# Designing a minibinder for a bacterial isochorismatase family protein

A tyrosine on a phenylalanine-rich loop marks the binding site on this target, a bacterial isochorismatase family protein. The starting binder has 63 residues and lays two helices against this largely hydrophobic surface.

Target sequence: MNTNDEYTLVVIDMQPLFTADSTTINNVAREVRLARQRQNKIIFLWIPYFSAFQAELFAGTYPAILNAVHGYNPNNWNETTKLIQDGSHEVIQTCTKKHFQSKRFRLCGVNTDMCVLDTVKGLLAIPTVEAVAVVKDACRTTNSKTDNTKVWQLFPLDARLSFVEGEAAEMEFAMPNAKRSA

Starting binder sequence: EERLEKRFEFLKSIIPMVKKLMKELKKTDPELYEEAKEVLEKLKKKLEELKKEMEERRRRERR

Computed backbone of the complex, before any changes:
Amino acid sequence: MNTNDEYTLVVIDMQPLFTADSTTINNVAREVRLARQRQNKIIFLWIPYFSAFQAELFAGTYPAILNAVHGYNPNNWNETTKLIQDGSHEVIQTCTKKHFQSKRFRLCGVNTDMCVLDTVKGLLAIPTVEAVAVVKDACRTTNSKTDNTKVWQLFPLDARLSFVEGEAAEMEFAMPNAKRSA
Amino acid sequence: EERLEKRFEFLKSIIPMVKKLMKELKKTDPELYEEAKEVLEKLKKKLEELKKEMEERRRRERR
């Protein structure tokens, strides 16, 4: 009954080329496990420009994150490429093709002030989108001109947009079973 | 046309990210550092190719 728990999770550009921050990687994996536990759909956006190279640096989404969908119903998740900063078109295309709900989204990934920001703006430009939640502790930027604590000021004012913290901070220190969410 | 320009701008924005990663890799993984240097050069070359394609398309559309 709780429609706030029904969303499509969008994981943005969690690739070795774009981040090496283990805290962000772990927090994104947490968000994937939480979405799976809720039986929600998951879209892994990734940038394929360097797919011809075999080194780990040029891989798609981190295995540490993709492992969270090992054994999950393959109809509930998809790896989707994008070639520009705004991934909203690819998100909606995937939702249409795979029959994912396209009204409520939760976003995480990198970089906060680039692909995350642009994808938020793209989704909010769609009138039928009801909610976009950005998981702050599962987003990061490596842009030297951008302060990760102040980056949120760049985001639009929209009643449908919210910022949430994930459960990882609470689970990391307080609950013995918090890390067992699948 | 608009997607081509957005691809150019996005690829251009990736170059500082690769350079920042290279600084960290130089200390932590010198082998990947050398690979990232090759990637940076190929990124710059791809960017030039996109720029030329954009210029060619603008020429065709202006006639």

All structures and outcomes here are computed, with each verdict resting on a score for the predicted interface and none on an experiment. Each variant is made from, and compared with, the best design so far, called the reference. Residues belong to the binder unless marked as the target's.

1. Q: What does K6E+R7K+K20N+E24M do? K6 touches target I84, R7 touches target L83 and I84, K20 hydrogen-bonds to the backbone of target T142, and E24 has no regular partner.
A: The variant is predicted to bind more weakly and is dropped. It cannot be placed reliably on the target, so the cause is unclear.

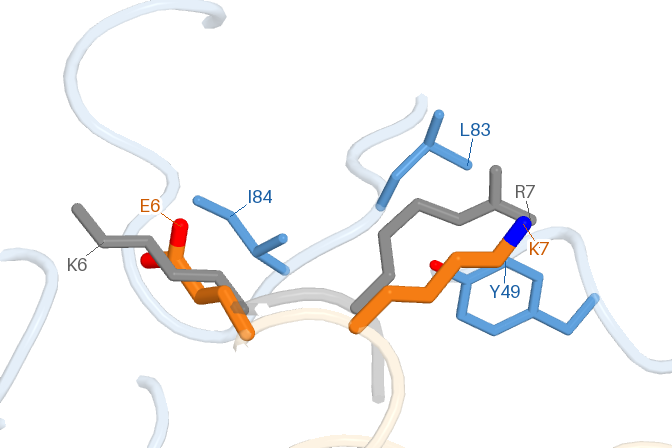
R7K and K6E near target Y49, L83 and I84, with old side chains gray, new ones orange and target residues blue. These views use one predicted model apiece and draw its polar contacts as dashes; the discussion ignores those that don't recur across predictions.

2. Q: How does R7Q fare, replacing the arginine that lies against target L83 and I84?
A: It is a predicted gain and becomes the reference. Q7 keeps the contact with target L83, and I14 now reaches target Y49. A shorter, neutral side chain may sit more easily beside this nonpolar patch.

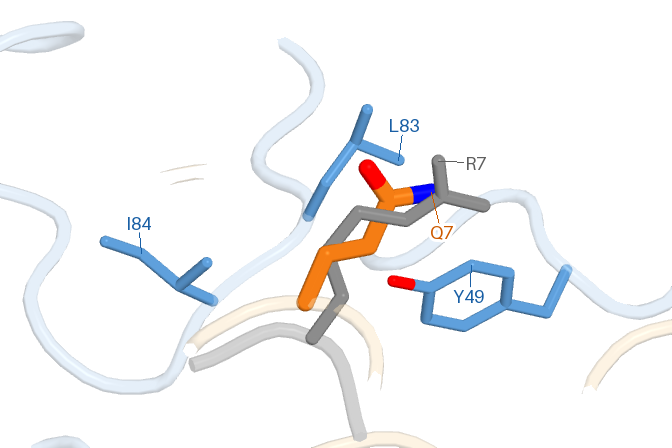
R7Q beside target Y49, L83 and I84.

3. Q: K42, on the second helix, rests on target F53. What follows from K42A?
A: The calculation favors it, and A42 is carried forward. Alanine still touches target F53, while E38 loses its contact with that ring. A methyl group probably supplies enough nonpolar surface without lysine's bulk and charge.

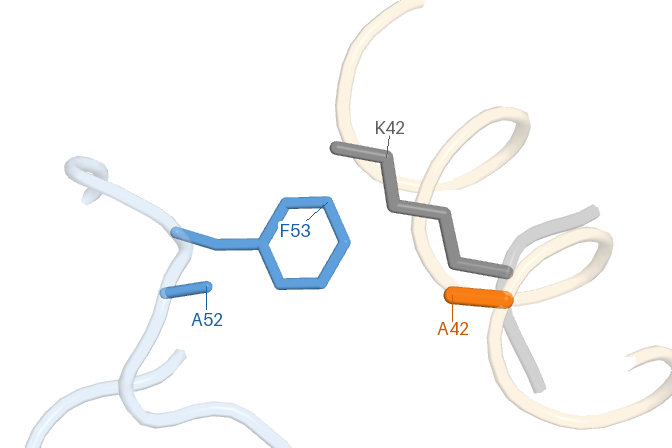
K42A beside target A52 and F53.

4. Q: What about A42R, at the same contact with target F53?
A: This variant is inferior by the score, so alanine stays. R42 and E38 both touch target F53, but I14 leaves target Y49. With lysine and arginine both trailing alanine, a long, positive side chain seems a poor fit here.

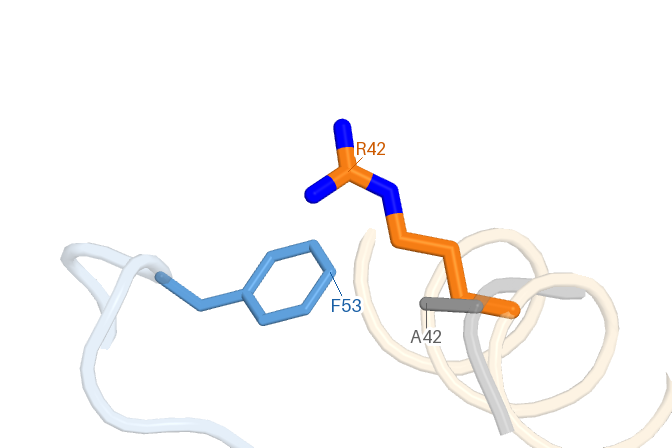
A42R beside target F53.

5. Q: How does R3F+Q7R+P16E+K20E compare? R3 touches target I84 and forms a salt bridge with target E90. In the reference, Q7 touches target L83 and hydrogen-bonds to target Y49, while P16 and K20 lack lasting contacts.
A: Predicted binding is about the same, and the reference stands. F3 keeps target I84 without the salt bridge, and R7 lies against target L83 and I84. Since glutamine earlier outranked arginine, the other edits may be offsetting a cost at position 7.

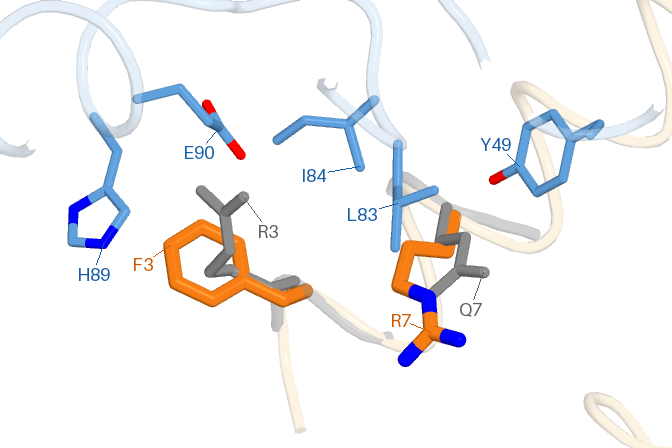
Q7R and R3F near target Y49, L83, I84 and E90.

6. Q: What comes of K6E+F10I+I14V+K20A? F10 nestles among target I47, Y49, L83, I84, Q85 and C115. K6 touches target I84, I14 meets target Y49 and F50, and K20 has no regular partner.
A: The result is a large predicted loss, and nothing is kept. No trustworthy binding geometry emerges. Shrinking F10 and I14 plausibly leaves the hydrophobic center underfilled, although no edit is isolated.

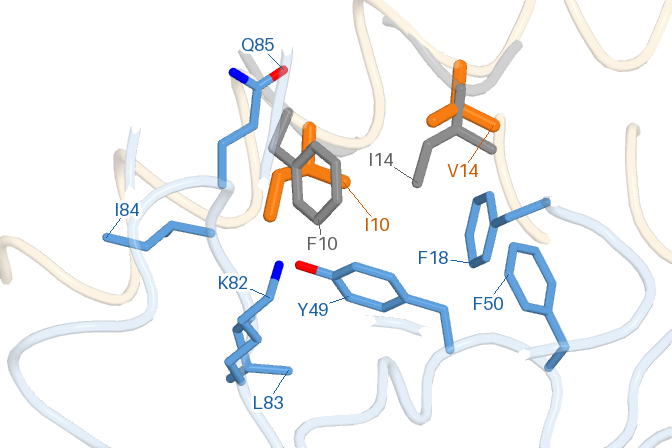
F10I and I14V, with the variant overlaid on the earlier design's pose, near target F18, Y49, F50, L83 and I84.

7. Q: R3 contacts target I84 and E90, whereas K46 and L50 make no consistent contact. What does R3F+K46L+L50V do?
A: It is predicted to bind more tightly, and all three edits enter the reference. F3 covers target L83 and I84, Q7 gives up target L83, and L46 reaches target Y49. V50 stays out of contact. Added hydrophobic coverage may outweigh the lost salt bridge, but the credit belongs to the set.

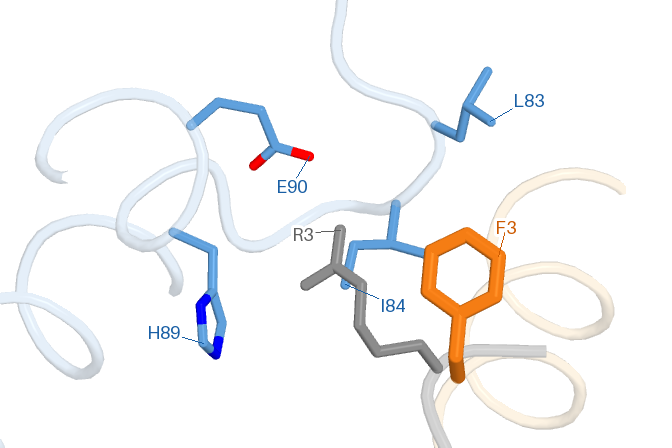
R3F near target L83, I84, H89 and E90.

8. Q: Where does Q7D+L11F+L21I+E35L land? Q7 and L11 engage target Y49, and L21 touches target L17 and L57. E35 lies against target F53, A55 and F58 and hydrogen-bonds to the backbone of target Q54 and A55.
A: The calculation strongly disfavors it, so the reference holds. The modelled complex is too uncertain to read. Leucine cannot make glutamate's side-chain hydrogen bonds, which is one possible cause among several.

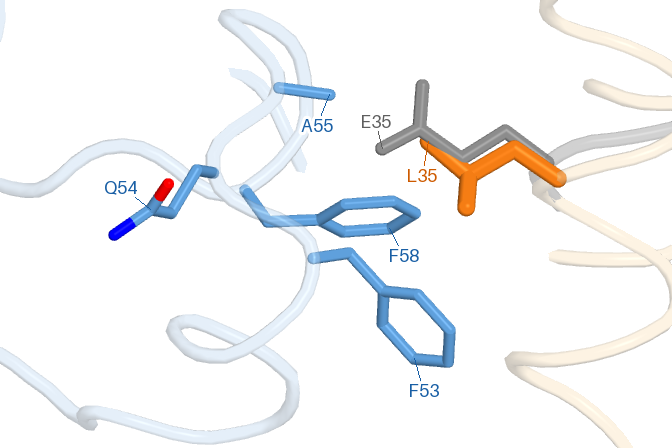
E35L near target F53, Q54, A55 and F58.

9. Q: K27 and E31 have no stable target partners, and E38 only grazes target F53. What is the effect of K27D+E31K+E38K?
A: The variant is about level by the score and is not adopted. D27 and K31 remain unengaged, and K38 brushes the same ring. These charge reversals probably lie too far toward the periphery to matter.

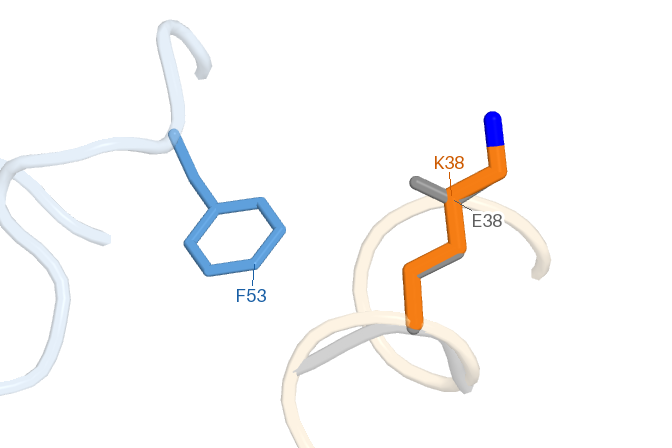
E38K, one of the variant's edits, beside target F53.

10. Q: What does E38K do alone, at that glancing contact with target F53?
A: Predicted binding is essentially unchanged, and E38 stays for now. Lysine skims the ring as glutamate does, suggesting that the sign of the charge matters little here.

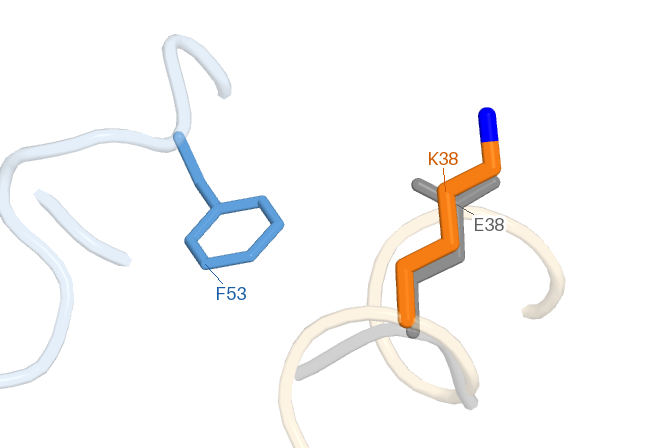
E38K beside target F53.

11. Q: How does E9K+V18A+E35A+A42G fare? E9 has no regular partner, V18 touches target L17, E35 holds the target loop at F53, Q54, A55 and F58, and A42 meets target F53.
A: It is predicted to bind far more weakly and is discarded. A35 retains only target F53, while G42 and K9 make no lasting contact. A18 shifts to target F50, and I14 moves from target F50 to target F18. Lost hydrogen bonds and thinner packing likely both contribute.

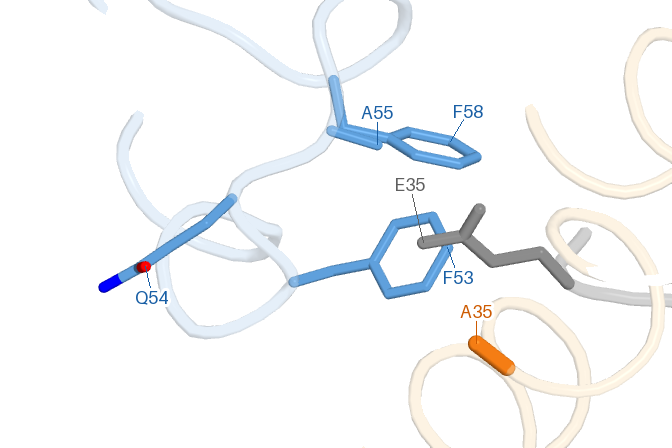
E35A near target F53, Q54, A55 and F58.

12. Q: Q7 hydrogen-bonds to target Y49, S13 brushes target Q85 and M114, and L43 rests on target F50. What follows from Q7K+S13T+L43S?
A: The variant is far inferior by the score, and the reference stays. K7 touches target Y49 without the hydrogen bond, T13 meets target M114, and S43 hardly reaches target F50. The unedited E35 also loses target F53 and its bonds to the target backbone, so the grip on the whole loop may be loosening.

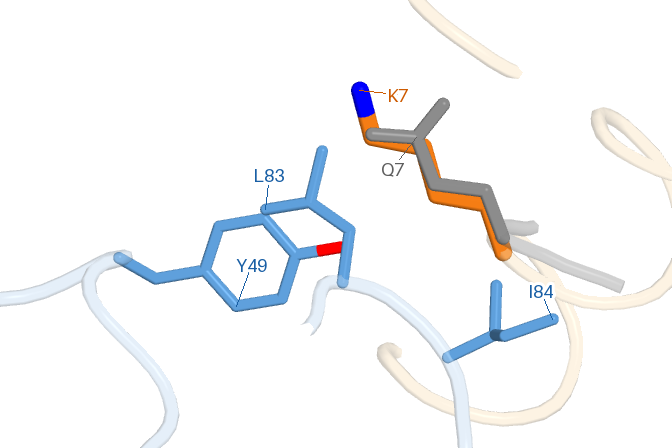
Q7K near target Y49, L83 and I84.

13. Q: What does P16G+K20E+E38K+M54I do? P16 and M54 lack consistent contacts, while K20 and E38 just reach target T142 and F53, respectively.
A: It is superior by the score, and all four edits are carried forward. G16, E20 and I54 have no regular partners, and K38 still grazes target F53. Elsewhere, I14 gains target F18, and A36 takes over target F58 from E35. The edited residues' contacts do not explain the result, though removing a proline could let the first helix settle differently.

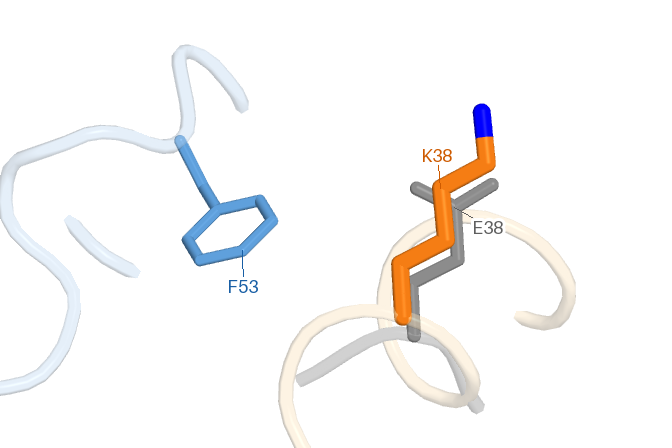
The E38K edit next to target F53.

14. Q: How does Q7M+F10M+I14V+K38W compare? Q7 hydrogen-bonds to target Y49, F10 fills its site beside that tyrosine, I14 touches target F18 and Y49, and K38 skims target F53.
A: A large predicted loss leaves the reference in place. M7 lacks the hydrogen bond, M10 misses target L83, and V14 trades target Y49 for target L17. W38 lies on target F53 and A55, while E35 exchanges target F53 and Q54 for target E56, and L21 leaves target L57. The new contacts apparently fail to make up for a poorer fit around the tyrosine and its loop.

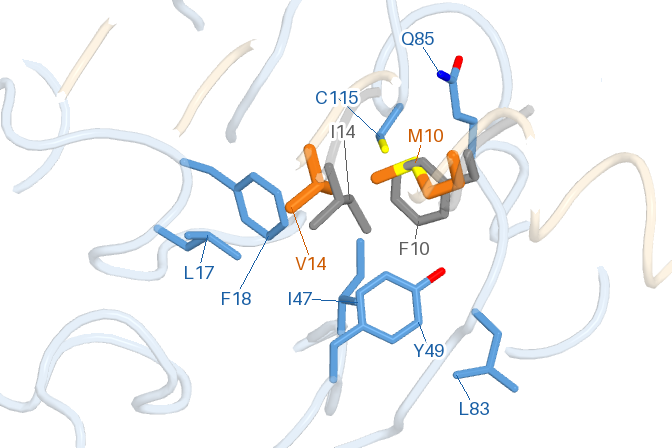
F10M and I14V near target L17, F18, I47, Y49 and L83.

15. Q: Q7 and L46 engage target Y49, L21 touches target L57, and V39 sits against target F53 and F58. What comes of Q7E+L21T+V39L+L46I?
A: It is heavily disfavored by the calculation and is set aside. With no dependable model of the complex, any reason is tentative. A new charge beside the tyrosine or reshaped hydrophobic contacts could be responsible.

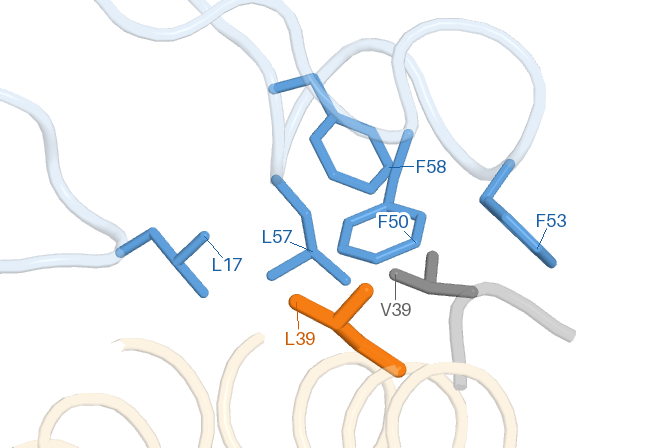
V39L near target L17, F50, F53, L57 and F58.

The best design overall is variant 13, which carries R3F+R7Q+P16G+K20E+E38K+K42A+K46L+L50V+M54I relative to the start. It is predicted to bind far more tightly than the starting binder, and its interface is modelled with confidence.

Final binder sequence: EEFLEKQFEFLKSIIGMVKELMKELKKTDPELYEEAKKVLEALKKLLEEVKKEIEERRRRERR

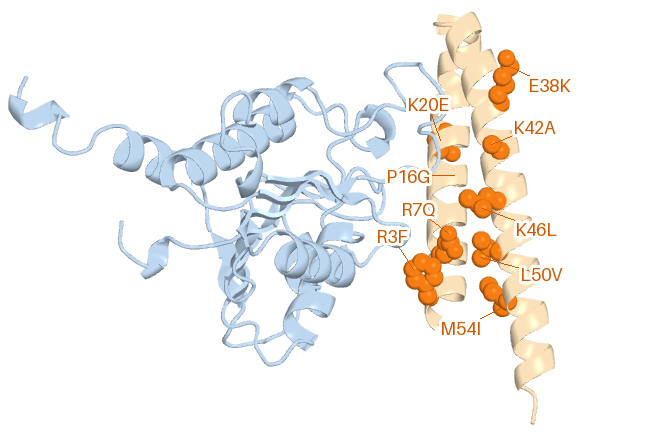
The final complex, with the target pale blue, the binder pale orange and side chains that differ from the start as orange spheres.

On the first helix, the predictions favor an aromatic F10 beside target Y49, with hydrophobic L11 and I14 on the tyrosine and a neutral Q7 hydrogen-bonding to it. F3 covers target L83 and I84, while nonpolar M17, V18 and L21 extend the interface over target F18, M114, L17 and L57. On the second helix, they favor a glutamate at 35 for the backbone of target Q54 and A55, a small alanine at 42 against target F53, and nonpolar L32, A36, V39 and L46 along the same loop.

Only Q7 and A42 are supported by predicted gains from single edits, so the other preferences rest on contacts and grouped edits. The calculation disfavors long, positive side chains at 42, as well as combinations that shrink F10 and I14, remove the E35 carboxylate, or make L21 or L43 polar. Reversing charges at 27, 31 and 38 makes little predicted difference.